# Fitting an antibody to an EFTu-like domain

A loop lysine stood out at this site on the translation elongation factor EFTu-like domain-containing protein, because both the heavy chain (HC) and light chain (LC) of the starting antibody Fv reached it. All structures and binding outcomes here were predicted, not measured.

Target: MADKAVGKVAHYYDKICVAVVDVTGQLKVGDTIKIAGKAEGDELVQTVESMEIDHEKVKEAKKGQSVGLKVDKKVYEGTPVYKATE

Starting design: VH: QVQLVESGGGVVRPGRSLRLSCAASGFTFSDYDMNWVRQAPGKGLEWVAYIDSDGYYKYYRDSVKGRFTISRDDSKNTLYLQMNSLRTEDTAVYYCARESLRYGWSYSDRNYLLVWGLGTTVTVSS VL: DIVMTQSPLSLSVTPGEPASISCRSSQSKFSLFARDLLDWYLQKPGHSPQLLIYLVSNLASGVPDRFSGSGSGTEYTLKISRVEAEDVGVYYCMQEYYDFYTFGQGTKLEIK

The predicted pose of the binder on its target:
């Protein structure tokens, strides 16, 4: 099955490697996410280990929420976030 | 022999501009995030600005936002700080500082100012 | 804005005696992503600052093990088990929070 769009990078705190994701689908702790990098082939693929809304830890985020999450590589504002389905 | 050497300081009147340079040597400049930190006479350290290694993300302390611009030229191994509309409270020694190199996603090995330059003095007075 | 408050602001120590410097953050709510991003720097007289301790308790390369750091949340401590003449200077804590660094006001250490 094709990967599903679950959000978009709304903001990135480069100093602490935290992406703010505006969620457009369902996103849970434990999901594998994919975010394109600056150059072709420079894709971030990682497991979501933790998420926060308003400094509170959450296990799930739904359409219309914005969540903070740590990322292993730099991401860029406006980039779609996909959830791996396979 | 990692080294950072600042230049371009001087004495200027309020409202004027200065451009600071920081010449880097002994390491691959393009791999590192860079900062400016200042120290007013007899005062403590104050962070001023940040630029990431590819020059995409730039952050400023509120008191300089809109007046100062951080930039880098990796072909010259040089960090810059363009300081416009200078005020007397901008009087300080200005240091450039190199962050540690990030490795993977481990938080324990990054986000500290490992290497500091020698400093250059900016005096803003009437 | 976060304010980092150091105590004491000045410290006069007999060589061989311990010293302790505290650092308190005004930040009362902590994101799990940004807690304990706290470093210590030393600025020796006439010199640029140098890193001593990163992420609360890790010694930078070349820093003697008589230095130690501890703390969490809003309160952090730098300790020197036996002060030596080379330790004179101004000690700064620094907290990183999201977009910015914030330094404490400094603690001047002198030898009696």
């Amino acid at each position: 099955m094709a990967d599903k769009a679950v959000g978009k990078v709304a903001h990135y705190y480069d100093k602490i490697c935290v992406a703010v994701v505006d969620v457009t689908g369902q996103l849970k702790v434990g999901d594998t996410i994919k975010i394109a990098g600056k150059a072709e082939g420079d894709e971030l693929v990682q497991t979501v280990e933790s998420m926060e809304i308003d400094h509170e830890k959450v296990k799930e985020a739904k359409k219309g929420q914005s969540v903070g999450l740590k990322v292993d590589k730099k991401v860029y504002e406006g980039t779609p976030v996909y959830k791996a389905t396979e | 022999q990692v080294q950072l050497v600042e230049s371009g300081g001087g004495v200027v009147r309020p409202g004027r501009s200065l451009r600071l340079s920081c010449a880097a040597s002994g390491f691959t400049f393009s791999d590192y995030d860079m900062n400016w930190v200042r120290q007013a006479p007899g005062k403590g350290l104050e962070w001023v600005a940040y630029i990431d290694s590819d020059g995409y993300y730039k952050y400023y302390r509120d008191s300089v936002k809109g007046r100062f611009t951080i930039s880098r030229d990796d072909s010259k191994n040089t960090l810059y700080l363009q300081m416009n509309s200078l005020r007397t409270e901008d009087t300080a020694v200005y240091y450039c500082a190199r962050e540690s190199l990030r490795y993977g996603w481990s938080y324990s090995d990054r986000n500290y100012l490992l290497v500091w330059g020698l400093g250059t003095t900016v005096t803003v007075s009437s | 804005d976060i304010v980092m408050t150091q105590s004491p602001l000045s410290l006069s120590v007999t060589p061989g005696e311990p010293a302790s410097i505290s650092c308190r953050s005004s930040q009362s709510k902590f994101s799990l992503f940004a807690r304990d991003l706290l470093d210590w720097y030393l600025q020796k007289p006439g010199h640029s600052p140098q890193l001593l301790i990163y992420l609360v308790s890790n010694l930078a390369s070349g820093v003697p093990d008589r230095f130690s750091g501890s703390g969490s949340g809003t309160e952090y401590t730098l300790k020197i088990s036996r002060v030596e003449a080379e330790d004179v200077g101004v000690y700064y804590c620094m907290q990183e929070y999201y977009d910015f660094y914030t330094f404490g006001q400094g603690t001047k250490l002198e030898i009696k």

That lysine was Lys15. The HC also met Asp14, Lys74 and Tyr76, while the LC covered Ile16, Val18 and Glu52. Numbering is sequential along each chain, and residues without an HC or LC label belong to the target.

## Round 1: HC p.Gly104Lys, LC p.Phe33Ile, LC p.Tyr98Ile

Under these changes, predicted affinity moved downward, and the start remained the running best. LC Phe33 had rested against Val18 and the Gly68–Lys70 strand, and LC Tyr98 against Tyr13, Ile16 and His55. The variant could not be placed reliably, perhaps because both rings were gone.

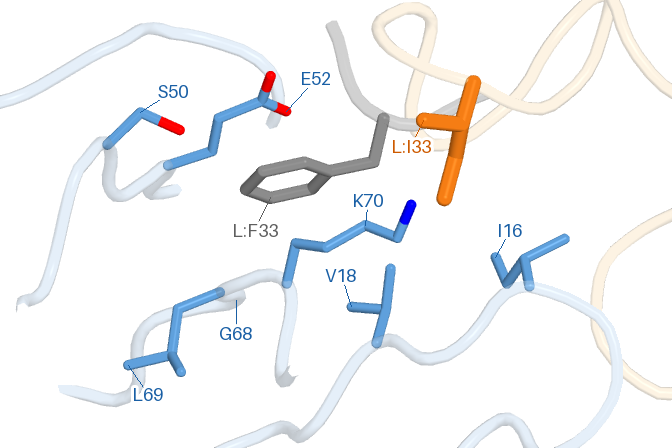
LC p.Phe33Ile near Val18 and Lys70, with the old side chain gray, the new orange and target residues blue. In every panel, a dashed line is a polar contact in that particular model; only those that persist from model to model count as bonds in the text.

## Round 2: HC p.Arg110Gln, LC p.Leu32Glu, LC p.Tyr101Asp

In this variant, predicted recognition improved, making it the running best. LC Glu32 and LC Asp101 formed salt bridges with Lys57 and Lys15 respectively, where their predecessors had only packed. Pairing these lysines with acids plausibly helped. HC position 110 made no lasting contact either way.

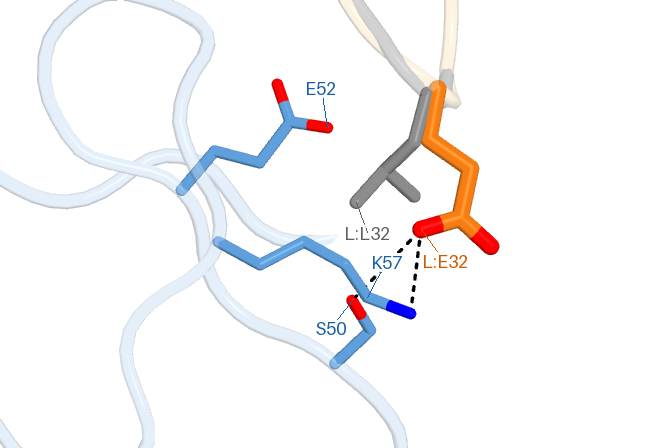
LC p.Leu32Glu with Ser50, Glu52 and Lys57.

## Round 3: HC p.Asp54Gln, HC p.Tyr57Gly

According to the prediction, this variant bound far worse than the running best. CDR-H2 gave up an acid paired with Lys74 and a ring lying across Tyr12, Asp14 and Lys74. Glycine has no side chain to fill that space, and no dependable binding arrangement emerged.

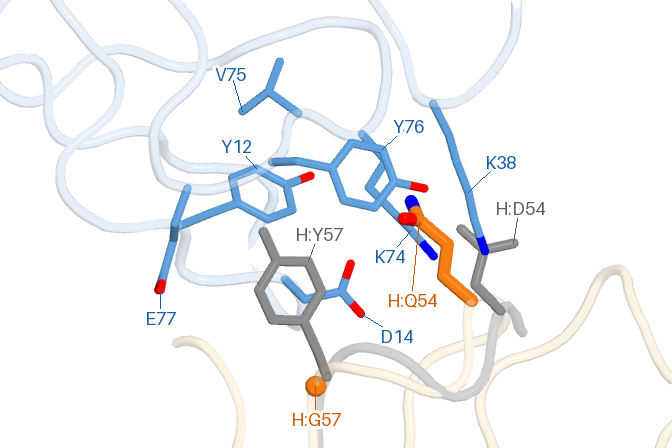
HC p.Tyr57Gly and HC p.Asp54Gln overlaid on the earlier pose, near Tyr12 and Lys74.

## Round 4: HC p.Asn35Trp, LC p.Lys29Tyr, LC p.Asp99Glu

Predicted affinity for this variant went down. HC Trp35 gained packing against Lys15, but LC position 29 lost its salt bridge to Glu56, and LC Glu99 only grazed Tyr13, where the shorter aspartate had sat closely.

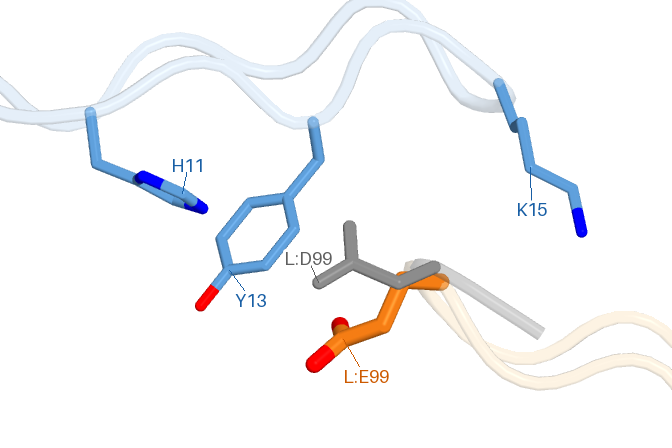
LC p.Asp99Glu beside His11, Tyr13 and Lys15.

## Round 5: HC p.Ser53Asp, HC p.Tyr56Asp, HC p.Tyr57Phe

Under these CDR-H2 changes, computed affinity moved upward, and all were kept. HC Asp53 gained a salt bridge to Lys74, while HC Asp56 paired with Lys38 and hydrogen-bonded to Tyr76. HC Phe57 retained ring packing but lost the tyrosine's bond to the Val75 backbone. A more acidic loop seemed to suit these lysines.

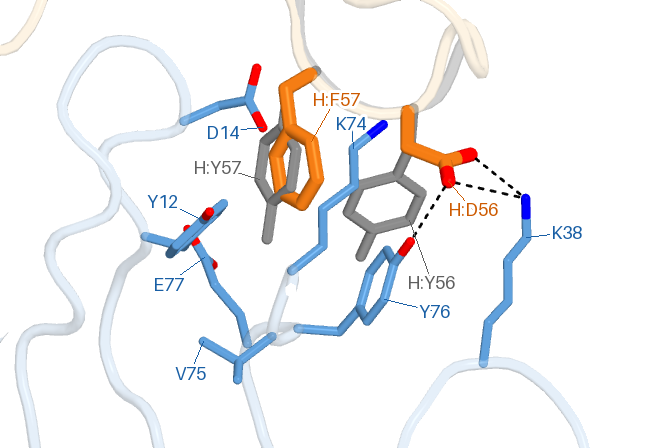
HC p.Tyr57Phe and HC p.Tyr56Asp among Lys38, Lys74 and Tyr76.

## Round 6: HC p.Asp56Ile, LC p.Phe33Leu, LC p.Leu37Ile

In this variant, modelled recognition was much poorer than in the running best. HC Ile56 still touched Lys38 and Tyr76, but a hydrocarbon could supply neither the salt bridge nor the hydrogen bond. LC Leu33 traded packing on Lys70 for backbone hydrogen bonds, and LC position 37 stayed against Ile16.

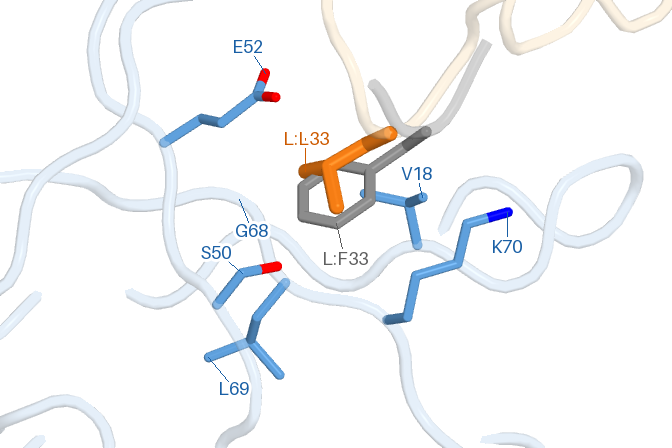
LC p.Phe33Leu near Val18, Glu52 and Lys70.

## Round 7: LC p.Phe33Tyr, LC p.Glu96Gln, LC p.Tyr97Phe

According to the prediction, this variant bound about as well as the running best, which stayed in place. LC Tyr33 preserved the ring's packing and added hydrogen bonds to Ser50 and Met51, while LC Gln96 loosened from Lys15 and Ile16. Gains and losses may have cancelled.

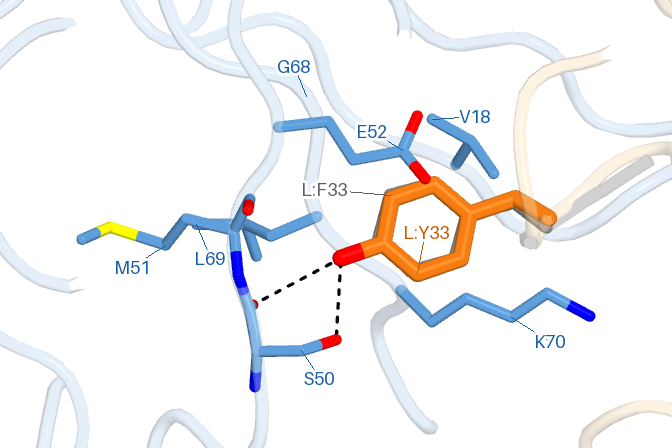
LC p.Phe33Tyr beside Val18, Ser50 and Met51.

## Round 8: HC p.Tyr50Ile, HC p.Tyr107Lys, LC p.Phe33Tyr

Predicted affinity went down sharply. HC Ile50 lost the tyrosine's hydrogen bond to Asp14 and most contact with Lys15, while HC Lys107 found no stable partner. Since LC Tyr33 had appeared in the previous, neutral round, suspicion fell on the HC changes.

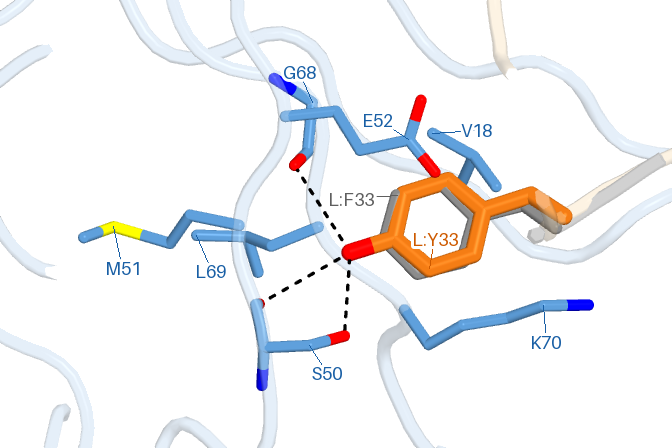
LC p.Phe33Tyr with Ser50, Glu52 and Lys70.

## Round 9: HC p.Phe57Leu, LC p.Phe33Arg, LC p.Tyr98Ile

Under these changes, expected affinity moved steeply downward. Rings that had covered Tyr12, Val18 and Tyr13 disappeared from CDR-H2, CDR-L1 and CDR-L3 together. Their broad faces probably mattered, but the resulting complex was too uncertain to interpret.

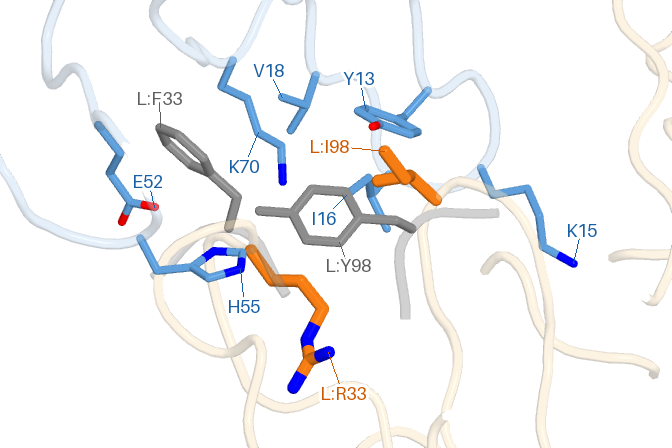
LC p.Phe33Arg and LC p.Tyr98Ile overlaid on the earlier pose, near Tyr13 and Val18.

## Round 10: HC p.Asp56Tyr, LC p.Val56Ala

In this variant, predicted recognition was poorer. HC Tyr56 lay against Lys38 and Tyr76 without aspartate's polar bonds. LC position 56 had no regular contact, making the lost acid the likelier cause, although LC contacts around Glu52 and His55 also shifted.

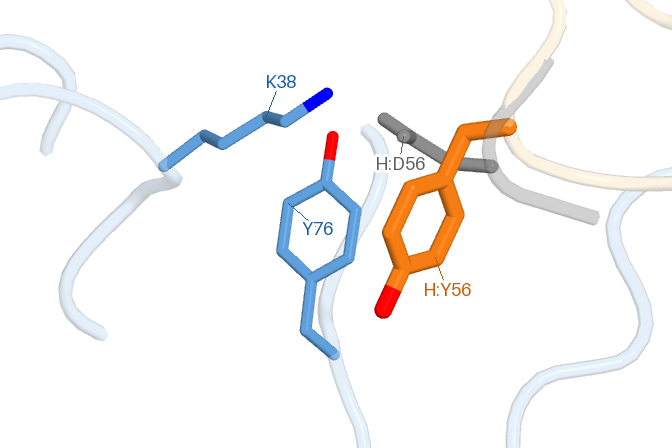
HC p.Asp56Tyr with Lys38 and Tyr76.

## Round 11: HC p.Tyr50Ser, HC p.Phe57Thr, HC p.Tyr107Phe

The prediction had this variant binding far worse than the running best. HC Thr57 lost the ring's packing, HC Ser50 bonded to Lys15 instead of Asp14, and nearby HC Asp53 released Lys74. New packing between HC Phe107 and Lys70 apparently could not compensate.

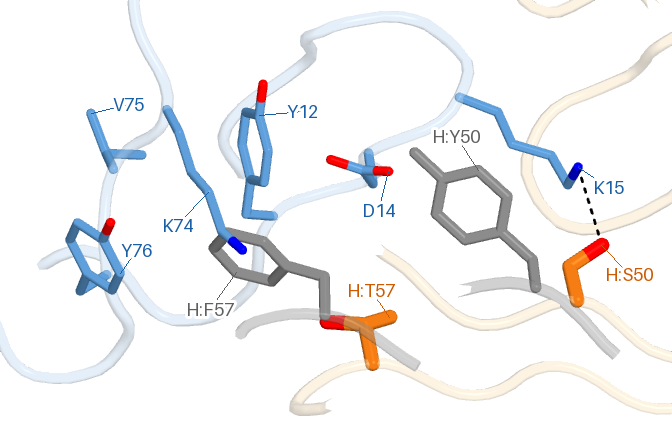
HC p.Phe57Thr and HC p.Tyr50Ser near Asp14, Lys15 and Lys74.

## Round 12: HC p.Ser108Arg, HC p.Asn111Gly, LC p.Phe100Tyr

Predicted affinity went up, and this variant became the running best. None of these CDR-H3 and CDR-L3 positions touched the target consistently before or after, so the contacts did not explain the gain.

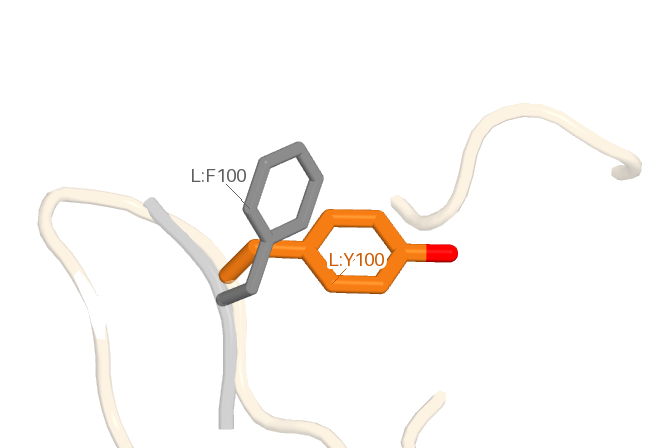
LC p.Phe100Tyr, with no target residue close enough to draw.

## Round 13: HC p.Asp33Asn, HC p.Leu113Ile

Under this pair, modelled affinity moved upward, and both were carried forward. In CDR-H1, HC Asp33 had sat near Asp14, so a neutral amide may have eased repulsion. HC position 113 stayed out of contact. Elsewhere, HC Arg108 gained a salt bridge to Glu49, and HC Gln110 a hydrogen bond to the Lys15 backbone.

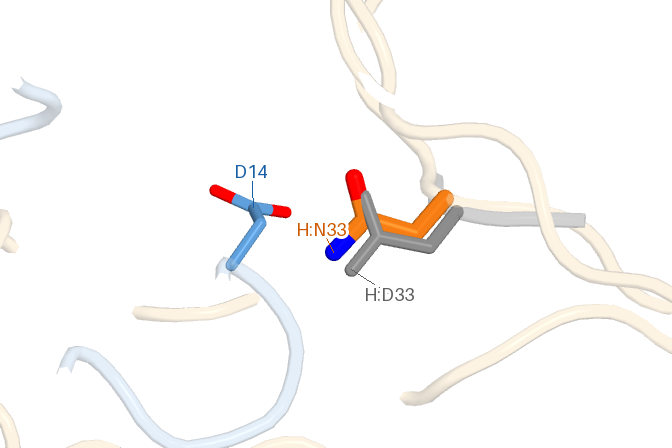
HC p.Asp33Asn beside Asp14.

## Round 14: HC p.Asp56Tyr, HC p.Phe57Tyr, HC p.Trp105Tyr

In this variant, computed recognition was poorer than in the running best. HC Tyr57 added bonds to the target backbone and HC Tyr105 met Lys73, but HC position 56 lost its bonds to Lys38 and Tyr76. HC Asp54 took over those partners, while HC Arg108 left Glu49, so the cause was unclear.

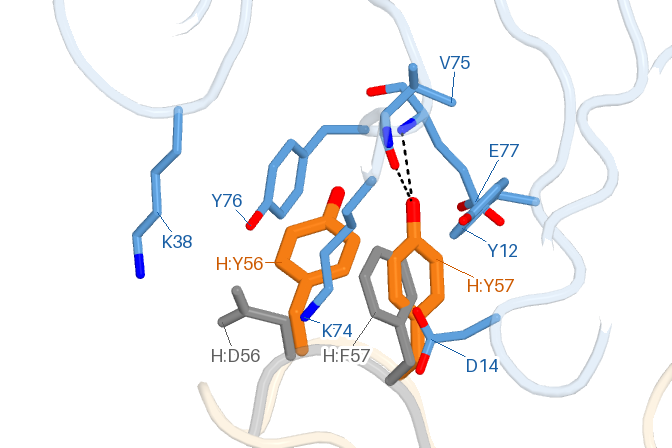
HC p.Phe57Tyr and HC p.Asp56Tyr around Lys38, Val75 and Tyr76.

## Round 15: HC p.Asp56Met, LC p.Glu32Trp, LC p.Glu96Trp

According to the prediction, this variant bound far worse. The outgoing acids had paired with Lys38, Lys57 and Lys15 respectively. Each replacement still touched its lysine, suggesting that hydrophobic bulk was a poor substitute for charge.

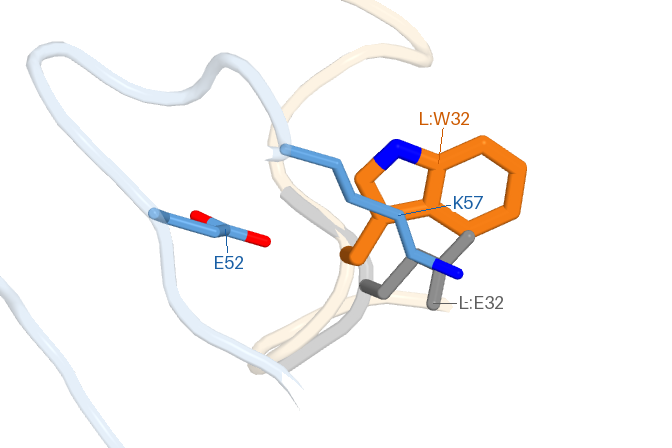
LC p.Glu32Trp with Glu52 and Lys57.

## Round 16: HC p.Tyr50Asn, HC p.Asp54Trp

Predicted affinity for this CDR-H2 variant went down. HC Asn50 stayed against Lys15 but lacked the longer tyrosine's bond to Asp14, and HC Trp54 reduced a salt bridge with Lys74 to simple packing. Either loss could have mattered.

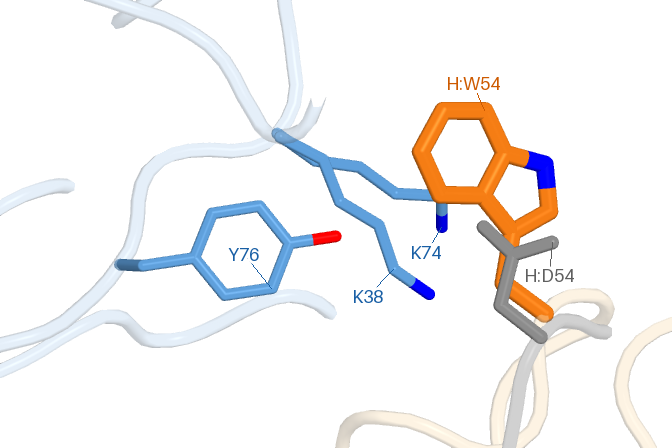
HC p.Asp54Trp near Lys38, Lys74 and Tyr76.

## Round 17: HC p.Asn33His, HC p.Ser106Asn, LC p.Asp99Trp

Under these changes, computed affinity moved downward. HC His33 gained a hydrogen bond to Asp14, LC Trp99 retained contact with Tyr13, and HC position 106 lost only a brush with Asp72. The contacts offered no clear explanation.

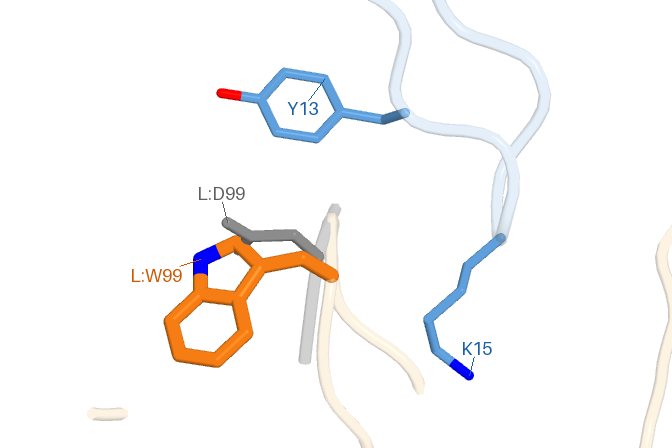
LC p.Asp99Trp beside Tyr13 and Lys15.

## Round 18: HC p.Asn33Lys, LC p.Phe33Gln, LC p.Glu96Trp

In this variant, predicted recognition was poorer than in the running best. HC Lys33 paired with Asp14 but brought positive charge near Lys74. LC Gln33 gained hydrogen bonds while losing Leu69, and LC Trp96 gave up the salt bridge to Lys15.

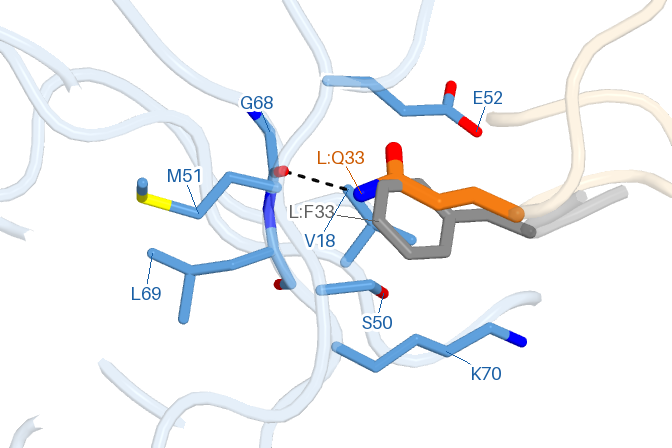
LC p.Phe33Gln among Val18, Gly68 and Leu69.

## The final design

The overall best came from round 13 and combined the changes of rounds 2, 5, 12 and 13. It was predicted to bind far better than the start, with a confidently modelled interface.

Final design: VH: QVQLVESGGGVVRPGRSLRLSCAASGFTFSDYNMNWVRQAPGKGLEWVAYIDDDGDFKYYRDSVKGRFTISRDDSKNTLYLQMNSLRTEDTAVYYCARESLRYGWSYRDQGYILVWGLGTTVTVSS VL: DIVMTQSPLSLSVTPGEPASISCRSSQSKFSEFARDLLDWYLQKPGHSPQLLIYLVSNLASGVPDRFSGSGSGTEYTLKISRVEAEDVGVYYCMQEYYDYDTFGQGTKLEIK

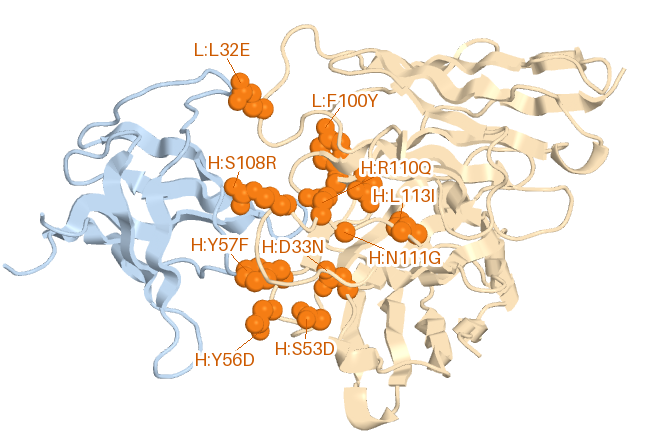
The final complex, with the target pale blue, the binder pale orange and changed side chains as orange spheres.

## What this target wanted

The predictions favored acids facing the target's lysines: HC Asp52, HC Asp53 and HC Asp54 at Lys74, HC Asp56 at Lys38, LC Glu32 at Lys57, and LC Glu96 and LC Asp101 at Lys15. Conversely, LC Lys29 and HC Arg108 answered Glu56 and Glu49. Near both Asp14 and Lys74, neutral HC Asn33 belonged to the best combination.

They also favored aromatic rings at HC positions 50 and 57 and LC positions 33 and 98, with HC Tyr50 hydrogen-bonding to Asp14. The unchanged HC Tyr59 and HC Arg102 held the backbone around Asp14.

Because changes always came in groups, these preferences remained inferences. The predictions argued against replacing those rings with nonaromatic side chains, and against trading a lysine's acidic partner for hydrophobic bulk.